# A nanobody interface with a bacterial DUF6876 protein

The target, a bacterial DUF6876 domain-containing protein, posed a problem of mixed chemistry. Its site put leucines and aromatic rings close to aspartates, histidines and serines, spread over helices and loops. A binder had to cover the greasy parts without stranding polar groups that would otherwise be satisfied by water.

Target sequence: MKGHKMHLEIQDLSQFTGTQYWYKNSLFPGYTYTDGVKYVATQANAYWLMDAILSHQLIPKVKRELFQQWTLTLTENSAAVLVCDDGNDNVVMQIHIAFTDFPLSEIKMYLTNKVLLLPSEY

Starting nanobody: EVQLVESGGGLVQAGGSLRLFCAASGFTLGNDLVAWLRQAPGKRREWVALILGGGLKIYADSVKDRFTISRDNAKNTVSLQMNSLKPEDTAIYFCARTDQNGEALWGQGTQVTVSS

The predicted pose of the binder on its target:
Amino acid sequence: MKGHKMHLEIQDLSQFTGTQYWYKNSLFPGYTYTDGVKYVATQANAYWLMDAILSHQLIPKVKRELFQQWTLTLTENSAAVLVCDDGNDNVVMQIHIAFTDFPLSEIKMYLTNKVLLLPSEY
Amino acid sequence: EVQLVESGGGLVQAGGSLRLFCAASGFTLGNDLVAWLRQAPGKRREWVALILGGGLKIYADSVKDRFTISRDNAKNTVSLQMNSLKPEDTAIYFCARTDQNGEALWGQGTQVTVSS
Repeated sequence: MKGHKMHLEIQDLSQFTGTQYWYKNSLFPGYTYTDGVKYVATQANAYWLMDAILSHQLIPKVKRELFQQWTLTLTENSAAVLVCDDGNDNVVMQIHIAFTDFPLSEIKMYLTNKVLLLPSEY
Repeated sequence: EVQLVESGGGLVQAGGSLRLFCAASGFTLGNDLVAWLRQAPGKRREWVALILGGGLKIYADSVKDRFTISRDNAKNTVSLQMNSLKPEDTAIYFCARTDQNGEALWGQGTQVTVSS
């Protein structure tokens, strides 16, 4: 299997100020994602992150939040924490990720109206 | 060539148990997200259970506490233990993962039939 080289810098995300296309998620086709999210997923081999966020929509307390802020933060030993909050600092869910090679120490995505997008695209 | 192959389906009486297996060939599952879905005749495909990288597990409410998803990296498989089966669990069960291009890779499915 040919892997993608992970080349993602935080300044690369600022170019995404809106989206030209909306892409359907293959496993969760009721949801779409933006050009910026697609860029992150492809450059960081991070479709797993999108899948993690969208799979948690199967949980009622997450699904009922109309605006969701998802933050992945790297921790020690290549671990991470993935946190969903309501955009007002009220934590809805926190998930421990045992291992990730995500190339940035932190990334934030919004989920609203069944669209996953970068904050710069909001 | 990469593929997922489901096995372990069959006919079982209500209240019984089955164990499904999803085997990867041509690639290593590792910590990939693997999902089990099912589709009953005339119904939409629905999520059943999934296992994330690092072993975090999520279940649909309809199967919570009856089904258990597990990963066996030594055998390059994910399994679904199904206990206390009900007729409404009758379906074709599929496993799936997302490839590096964002495309779903599906198995062919295995039939589970739960008789009363």

Every structure and binding outcome here was computed, and none came from experiment. Residues are numbered sequentially along each chain, without an antibody numbering scheme.

In the starting model, the nanobody's framework Trp47 lay against target Leu27, Phe28 and Leu58. Binder Leu50 and Leu52, in CDR2, rested on target Ser55 and Ala52 respectively, while Thr98 in CDR3 hydrogen-bonded to target Asp51. Each variant was compared with the template, the best design up to that point, and its changes were kept only if it became the new template.

## The edges of the site

Arginine in place of Asn31 and leucine in place of Ala96 were together computed to weaken binding. In CDR1, Arg31 settled against target Phe99, and in CDR3, Leu96 did the same against target Leu27, where the smaller originals had only grazed. However, the pose shifted, and binder Trp47 lost target Phe28 while Thr98 lost target Tyr47. The added bulk may have disturbed more than it contributed.

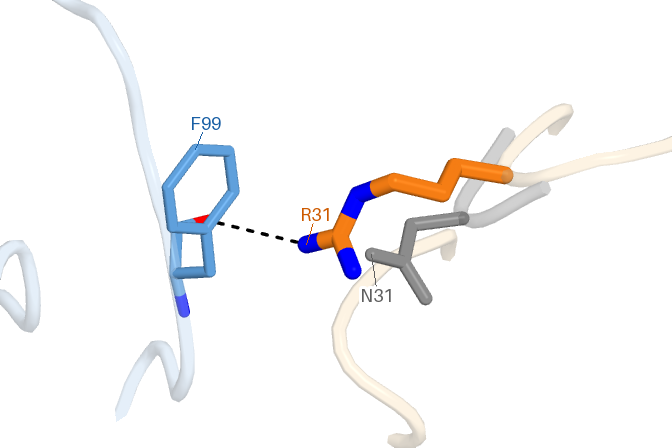
Arginine in place of Asn31 near target Phe99, with the old side chain gray, the new one orange and target residues blue, as in all close-ups. These views use one predicted model apiece and draw its polar contacts as dashes; the discussion ignores those that don't recur across predictions.

Tyrosine in place of Asn101, in CDR3, was predicted to leave the nanobody about as good a binder as the template. The asparagine had brushed target Tyr47, and the ring did little more against Asn45 and Tyr47. The pose moved, but the larger side chain found no firm seat, and the change was not kept.

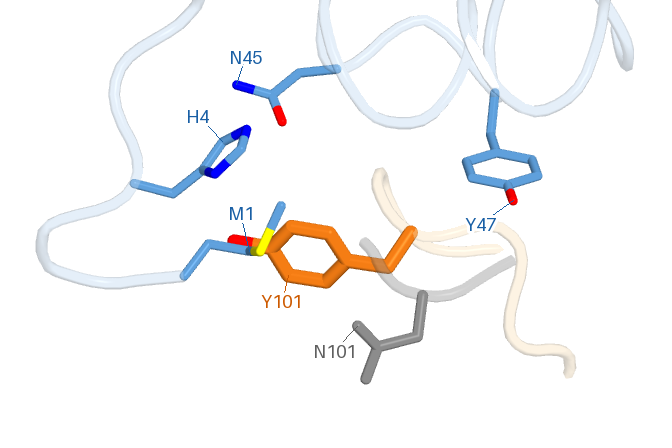
Tyrosine in place of Asn101, with target Met1, His4, Asn45 and Tyr47.

## CDR2 and target His56

With glutamate in place of Leu56, affinity was estimated to be far higher than the template's. The leucine had hardly reached target His56, whereas the glutamate both lay against it and hydrogen-bonded to it. A carboxylate can accept a hydrogen bond from an imidazole ring, which probably explains the gain from this single change. The variant became the template.

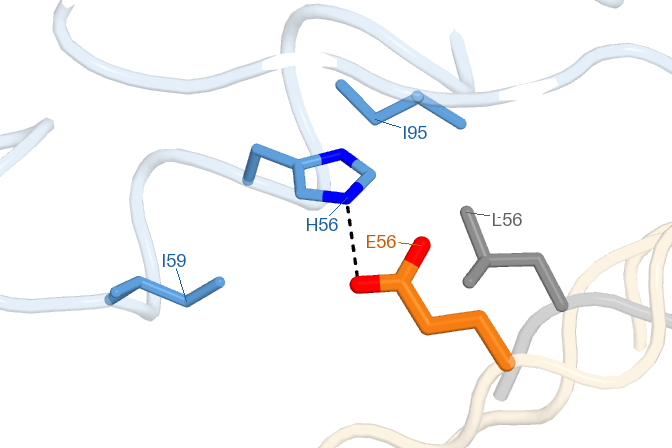
Glutamate in place of Leu56, with target His56, Ile59 and Ile95.

Leucine back in place of Glu56, with valine in place of Ile58, gave much weaker computed binding. The leucine contacted target His56 and Ile95 but could not make the hydrogen bond. Valine, a carbon shorter than isoleucine, kept target His56 and lost Ser55 and Ile59. Reversing the earlier gain could account for much of the drop, leaving valine's share uncertain.

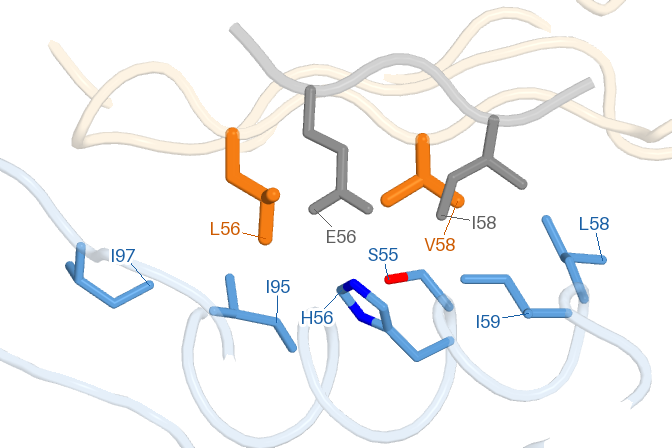
Leucine in place of Glu56 and valine in place of Ile58, with target Ser55, His56, Ile59 and Ile95.

## CDR3 and its neighbours

Arginine in place of Gln100, with leucine in place of Ala104, was predicted to make a far better binder. The glutamine had only skimmed target Tyr47. Arg100 formed a salt bridge with target Asp101, hydrogen-bonded to the backbone of Ala44 and Asn45, and lay along Asn45 and Trp48, while its own backbone bonded to that of Tyr47. Binder Leu104 covered target Leu27 as well as the Ser26 that alanine had reached, although binder Trp106 lost Leu27. Both changes entered the template, with the credit undivided.

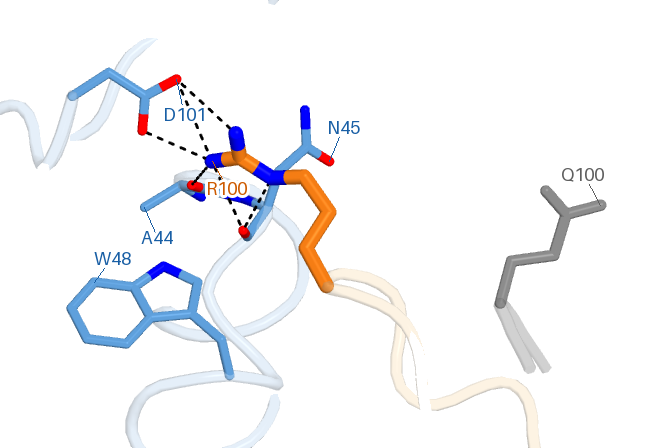
Arginine in place of Gln100, with target Ala44, Asn45, Trp48 and Asp101, and the old binder overlaid on the new pose.

The variant with threonine in place of Leu104 had a lower estimated affinity than the template. Threonine exchanged leucine's packing for hydrogen bonds to target Ser26 and the backbone of Leu27. Binder Trp106 regained Leu27, but Arg100 lost its bonds to target Ala44 and Tyr47, and Gly102 its bond to Ser26. Nonpolar cover seemed worth more here than bonds that water could also supply.

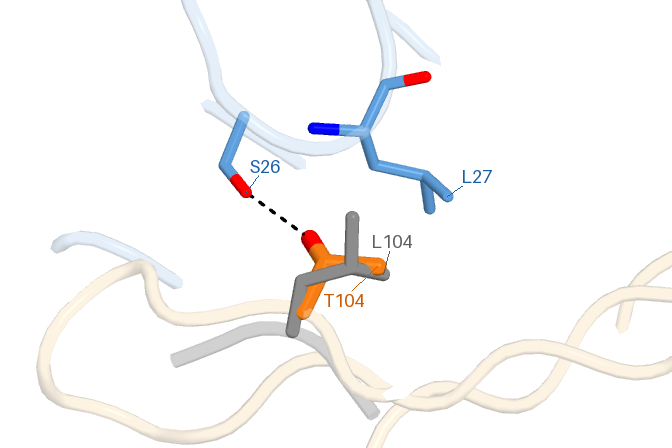
Threonine in place of Leu104, with target Ser26 and Leu27.

Computed binding was essentially unaltered by tyrosine in place of Asn101 together with alanine in place of Leu104. This time the ring rested on target Met1, His4 and Asn45, while alanine left Leu27 and barely reached Ser26. A gain at one position may have cancelled a loss at the other, and neither change was kept.

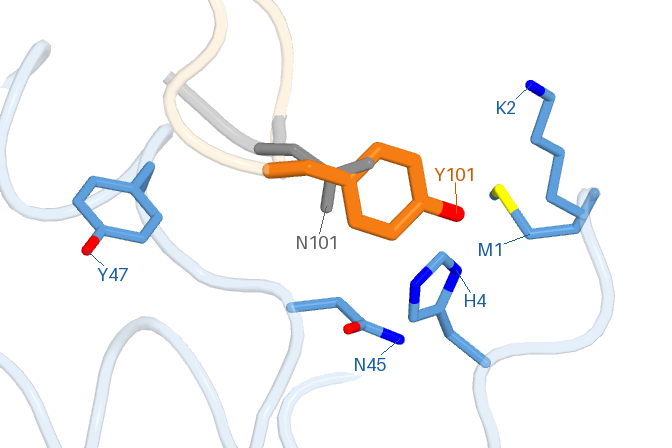
Tyrosine in place of Asn101, with target Met1, His4, Asn45 and Tyr47.

Phenylalanine in place of Leu52 and lysine in place of Thr98 were predicted to leave a much poorer binder. Phe52 extended from target Ala52 to Ser55 and His56. Lys98 turned threonine's hydrogen bond with target Asp51 into a salt bridge and also bonded to Ser26. Yet binder Leu50 came away from target Ser55 and Leu58, and Arg100 from Ala44, suggesting that one or both larger residues crowded the interface.

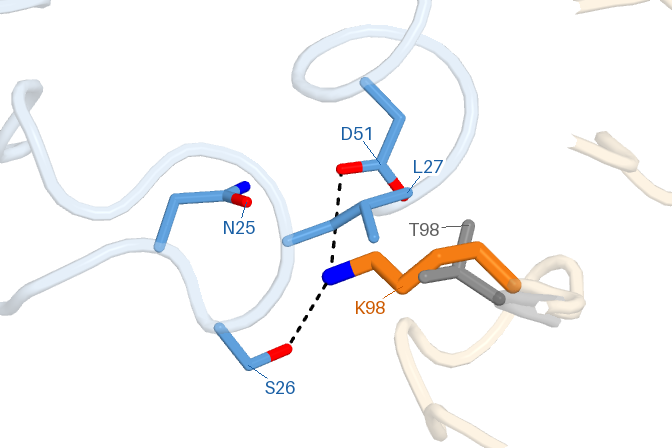
Lysine in place of Thr98, with target Ser26, Leu27 and Asp51.

With serine in place of Gly30 and tyrosine in place of Asn101, estimated affinity rose above the template's. Tyr101 hydrogen-bonded to target His4 and sat against His4 and Asn45, where asparagine had made only glancing contacts near Asn45. Position 30, in CDR1, had no steady contact before or after. The tyrosine offered the visible explanation, but it had been neutral alone on an earlier template, so an indirect contribution from serine remained possible. This pair was carried into the template.

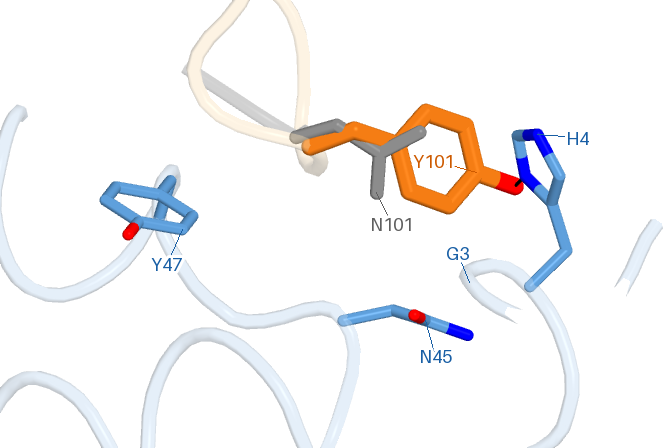
Tyrosine in place of Asn101, with target Gly3, His4, Asn45 and Tyr47.

## CDR2 and CDR3 across the site

Glutamine in place of Leu52, with arginine in place of Gly102, produced far weaker computed binding. Gln52 hydrogen-bonded to target Ser55 but abandoned the nonpolar contact with Ala52. Arg102 merely brushed target Tyr47, much as glycine had. The cost could have come from the lost packing or from taking a flexible glycine out of CDR3.

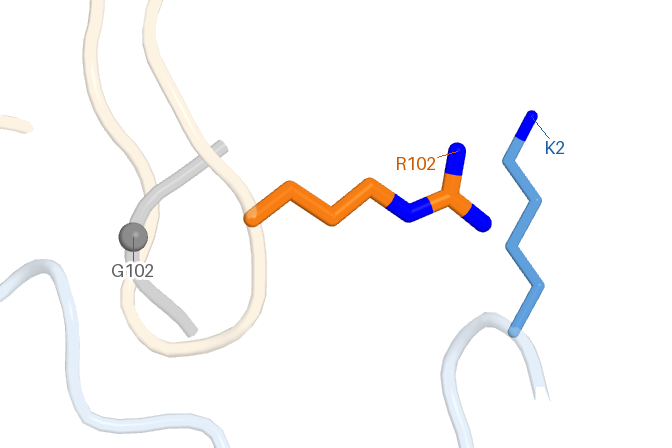
Arginine in place of Gly102, near target Lys2, with the old binder overlaid on the new pose.

Against the template, valine in place of Ile58 and phenylalanine in place of Leu104 were predicted to give a poorer binder. Isoleucine had spanned target Ser55, His56, Leu58 and Ile59, of which valine kept only Leu58, and binder Leu50 lost its hold on that same residue. Phe104 retained leucine's partners, target Ser26 and Leu27. The contacts pointed toward the valine, although it was never tested alone.

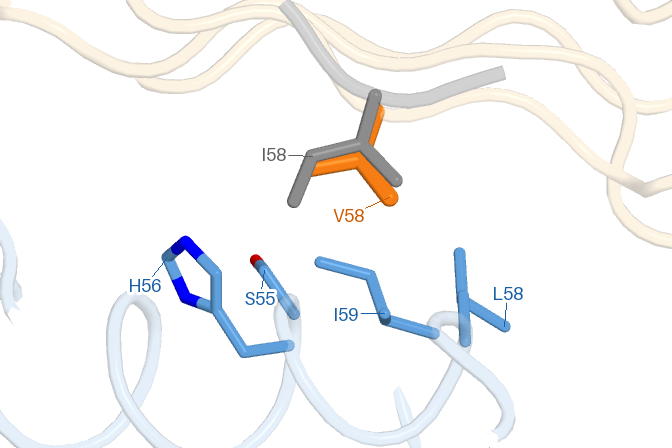
Valine in place of Ile58, with target Ser55, His56, Leu58 and Ile59.

Affinity was estimated to be far lower with aspartate in place of Tyr101 and serine in place of Leu104. Asp101 of the binder lost target His4 and only grazed Asn45 and Tyr47. Ser104 hydrogen-bonded to target Ser26 but no longer covered Leu27. Small polar groups apparently could not replace the surface these larger side chains had buried.

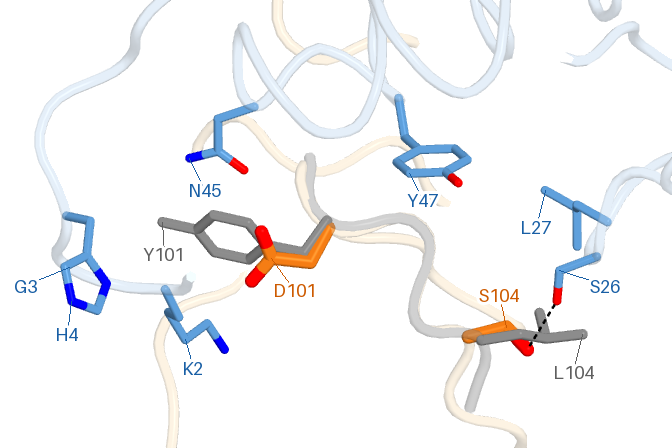
Aspartate in place of Tyr101 and serine in place of Leu104, with target His4, Ser26, Leu27 and Asn45.

## The middle of CDR3

Leucine in place of Arg100 was computed to weaken binding greatly. It preserved the backbone bond with target Tyr47 and the packing on Trp48, but lost the salt bridge to Asp101 and all contact with Asn45. As a lone change, it implied that arginine's reach and charged tip mattered well beyond its nonpolar stem.

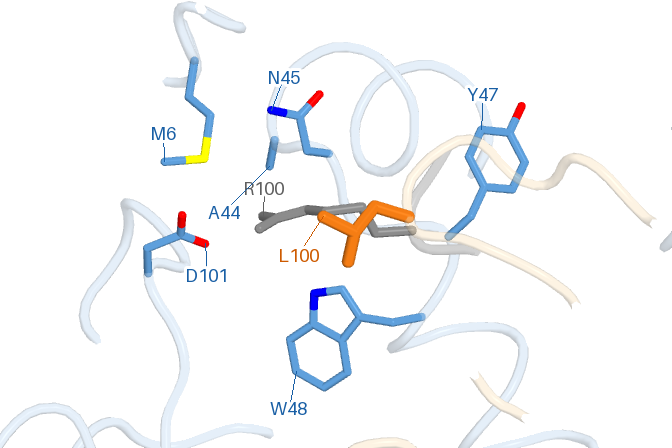
Leucine in place of Arg100, with target Asn45, Tyr47, Trp48 and Asp101.

Leucine in place of Tyr101 and proline in place of Leu104 were predicted to make the nanobody a much poorer binder. Leu101 fell short of target His4, and Pro104 held Ser26 without Leu27. Binder Trp106 again picked up Leu27, evidently without making good the loss. Being nonpolar seemed insufficient without the right size and shape.

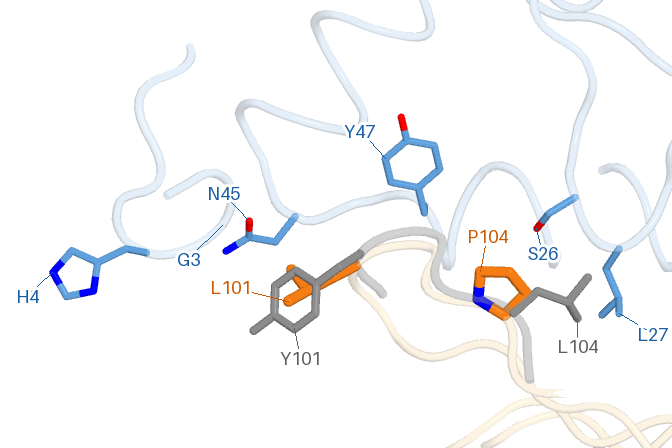
Leucine in place of Tyr101 and proline in place of Leu104, with target His4, Ser26, Leu27 and Asn45.

The variant with proline in place of Arg100 had a lower estimated affinity than the template. Only the backbone bond with target Tyr47 survived, which again suggested the value of arginine's side chain. The contacts did not explain why proline cost less than leucine had.

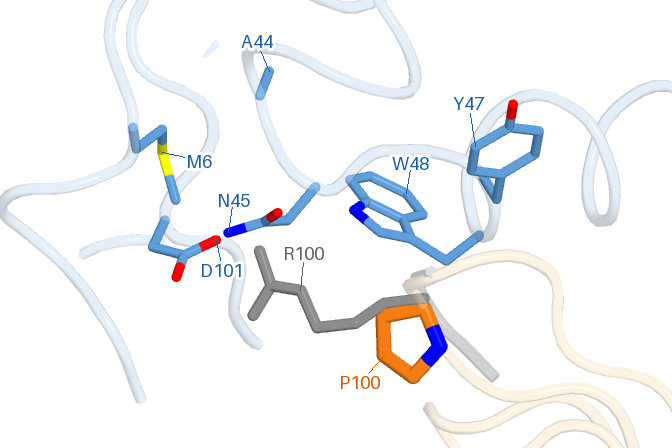
Proline in place of Arg100, with target Asn45, Tyr47, Trp48 and Asp101.

Asparagine in place of Asp99 left computed binding about the same. Both residues were only fleetingly near target Tyr47 and Asp51, and binder Thr98 lost its hydrogen bond to Asp51 without evident penalty. The charge at position 99 appeared to matter little, and the template kept aspartate.

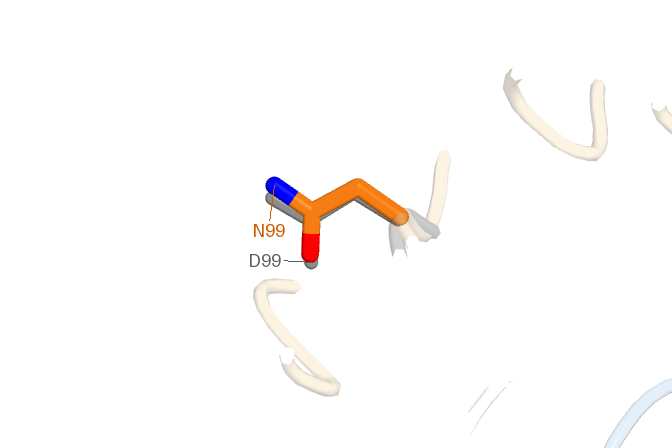
Asparagine in place of Asp99, with no target residue near enough to be drawn.

## CDR1 and CDR2 along the helix

Lysine in place of Leu33, with methionine in place of Glu56, was predicted to leave a far poorer binder. In the template, Leu33 lay against target Asp51, and Glu56 bonded to target His56 while touching Ile95. The variant could not be placed reliably on the target, so its contacts were unknown. Methionine could not have reproduced the carboxylate's bond, but neither change could be blamed separately.

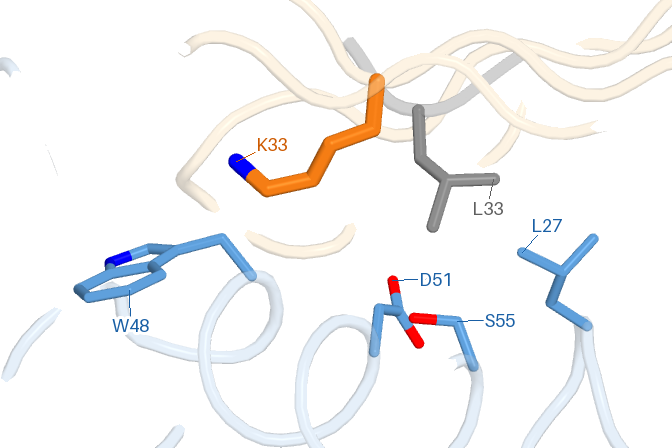
Lysine in place of Leu33, with target Leu27, Trp48, Asp51 and Ser55.

## What the predictions favored

The best design carried Ser30, Glu56, Arg100, Tyr101 and Leu104. It was predicted to bind far better than the starting nanobody, with a confidently modelled interface.

Best design: EVQLVESGGGLVQAGGSLRLFCAASGFTLSNDLVAWLRQAPGKRREWVALILGGGEKIYADSVKDRFTISRDNAKNTVSLQMNSLKPEDTAIYFCARTDRYGELLWGQGTQVTVSS

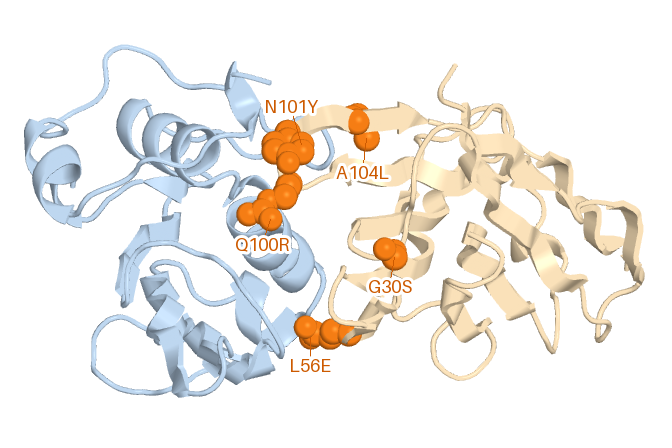
The whole final complex, with the target pale blue, the binder pale orange and side chains that differ from the start as orange spheres.

The predictions favored a nonpolar core flanked by well-matched polar groups. The clearest preferences, each supported by single changes, were glutamate at binder position 56 for target His56, arginine at 100 for target Asp101 and the Asn45 backbone, and leucine over threonine at 104 for target Ser26 and Leu27. Paired changes gave less certain support to tyrosine at 101 against target His4, isoleucine at 58 along target Ser55 to Ile59, and leucine at 52 on target Ala52. Binder Trp47 and Leu50 covered target Phe28 and Leu58 but were never varied.

The models argued against shortening the side chains at binder positions 58, 101 and 104, trading nonpolar cover for small polar groups, or enlarging 52 and 98 together. Both variants that set a lysine near target Asp51 fared badly, though each carried another change. New contacts were a poor guide to predicted binding when established ones were lost elsewhere.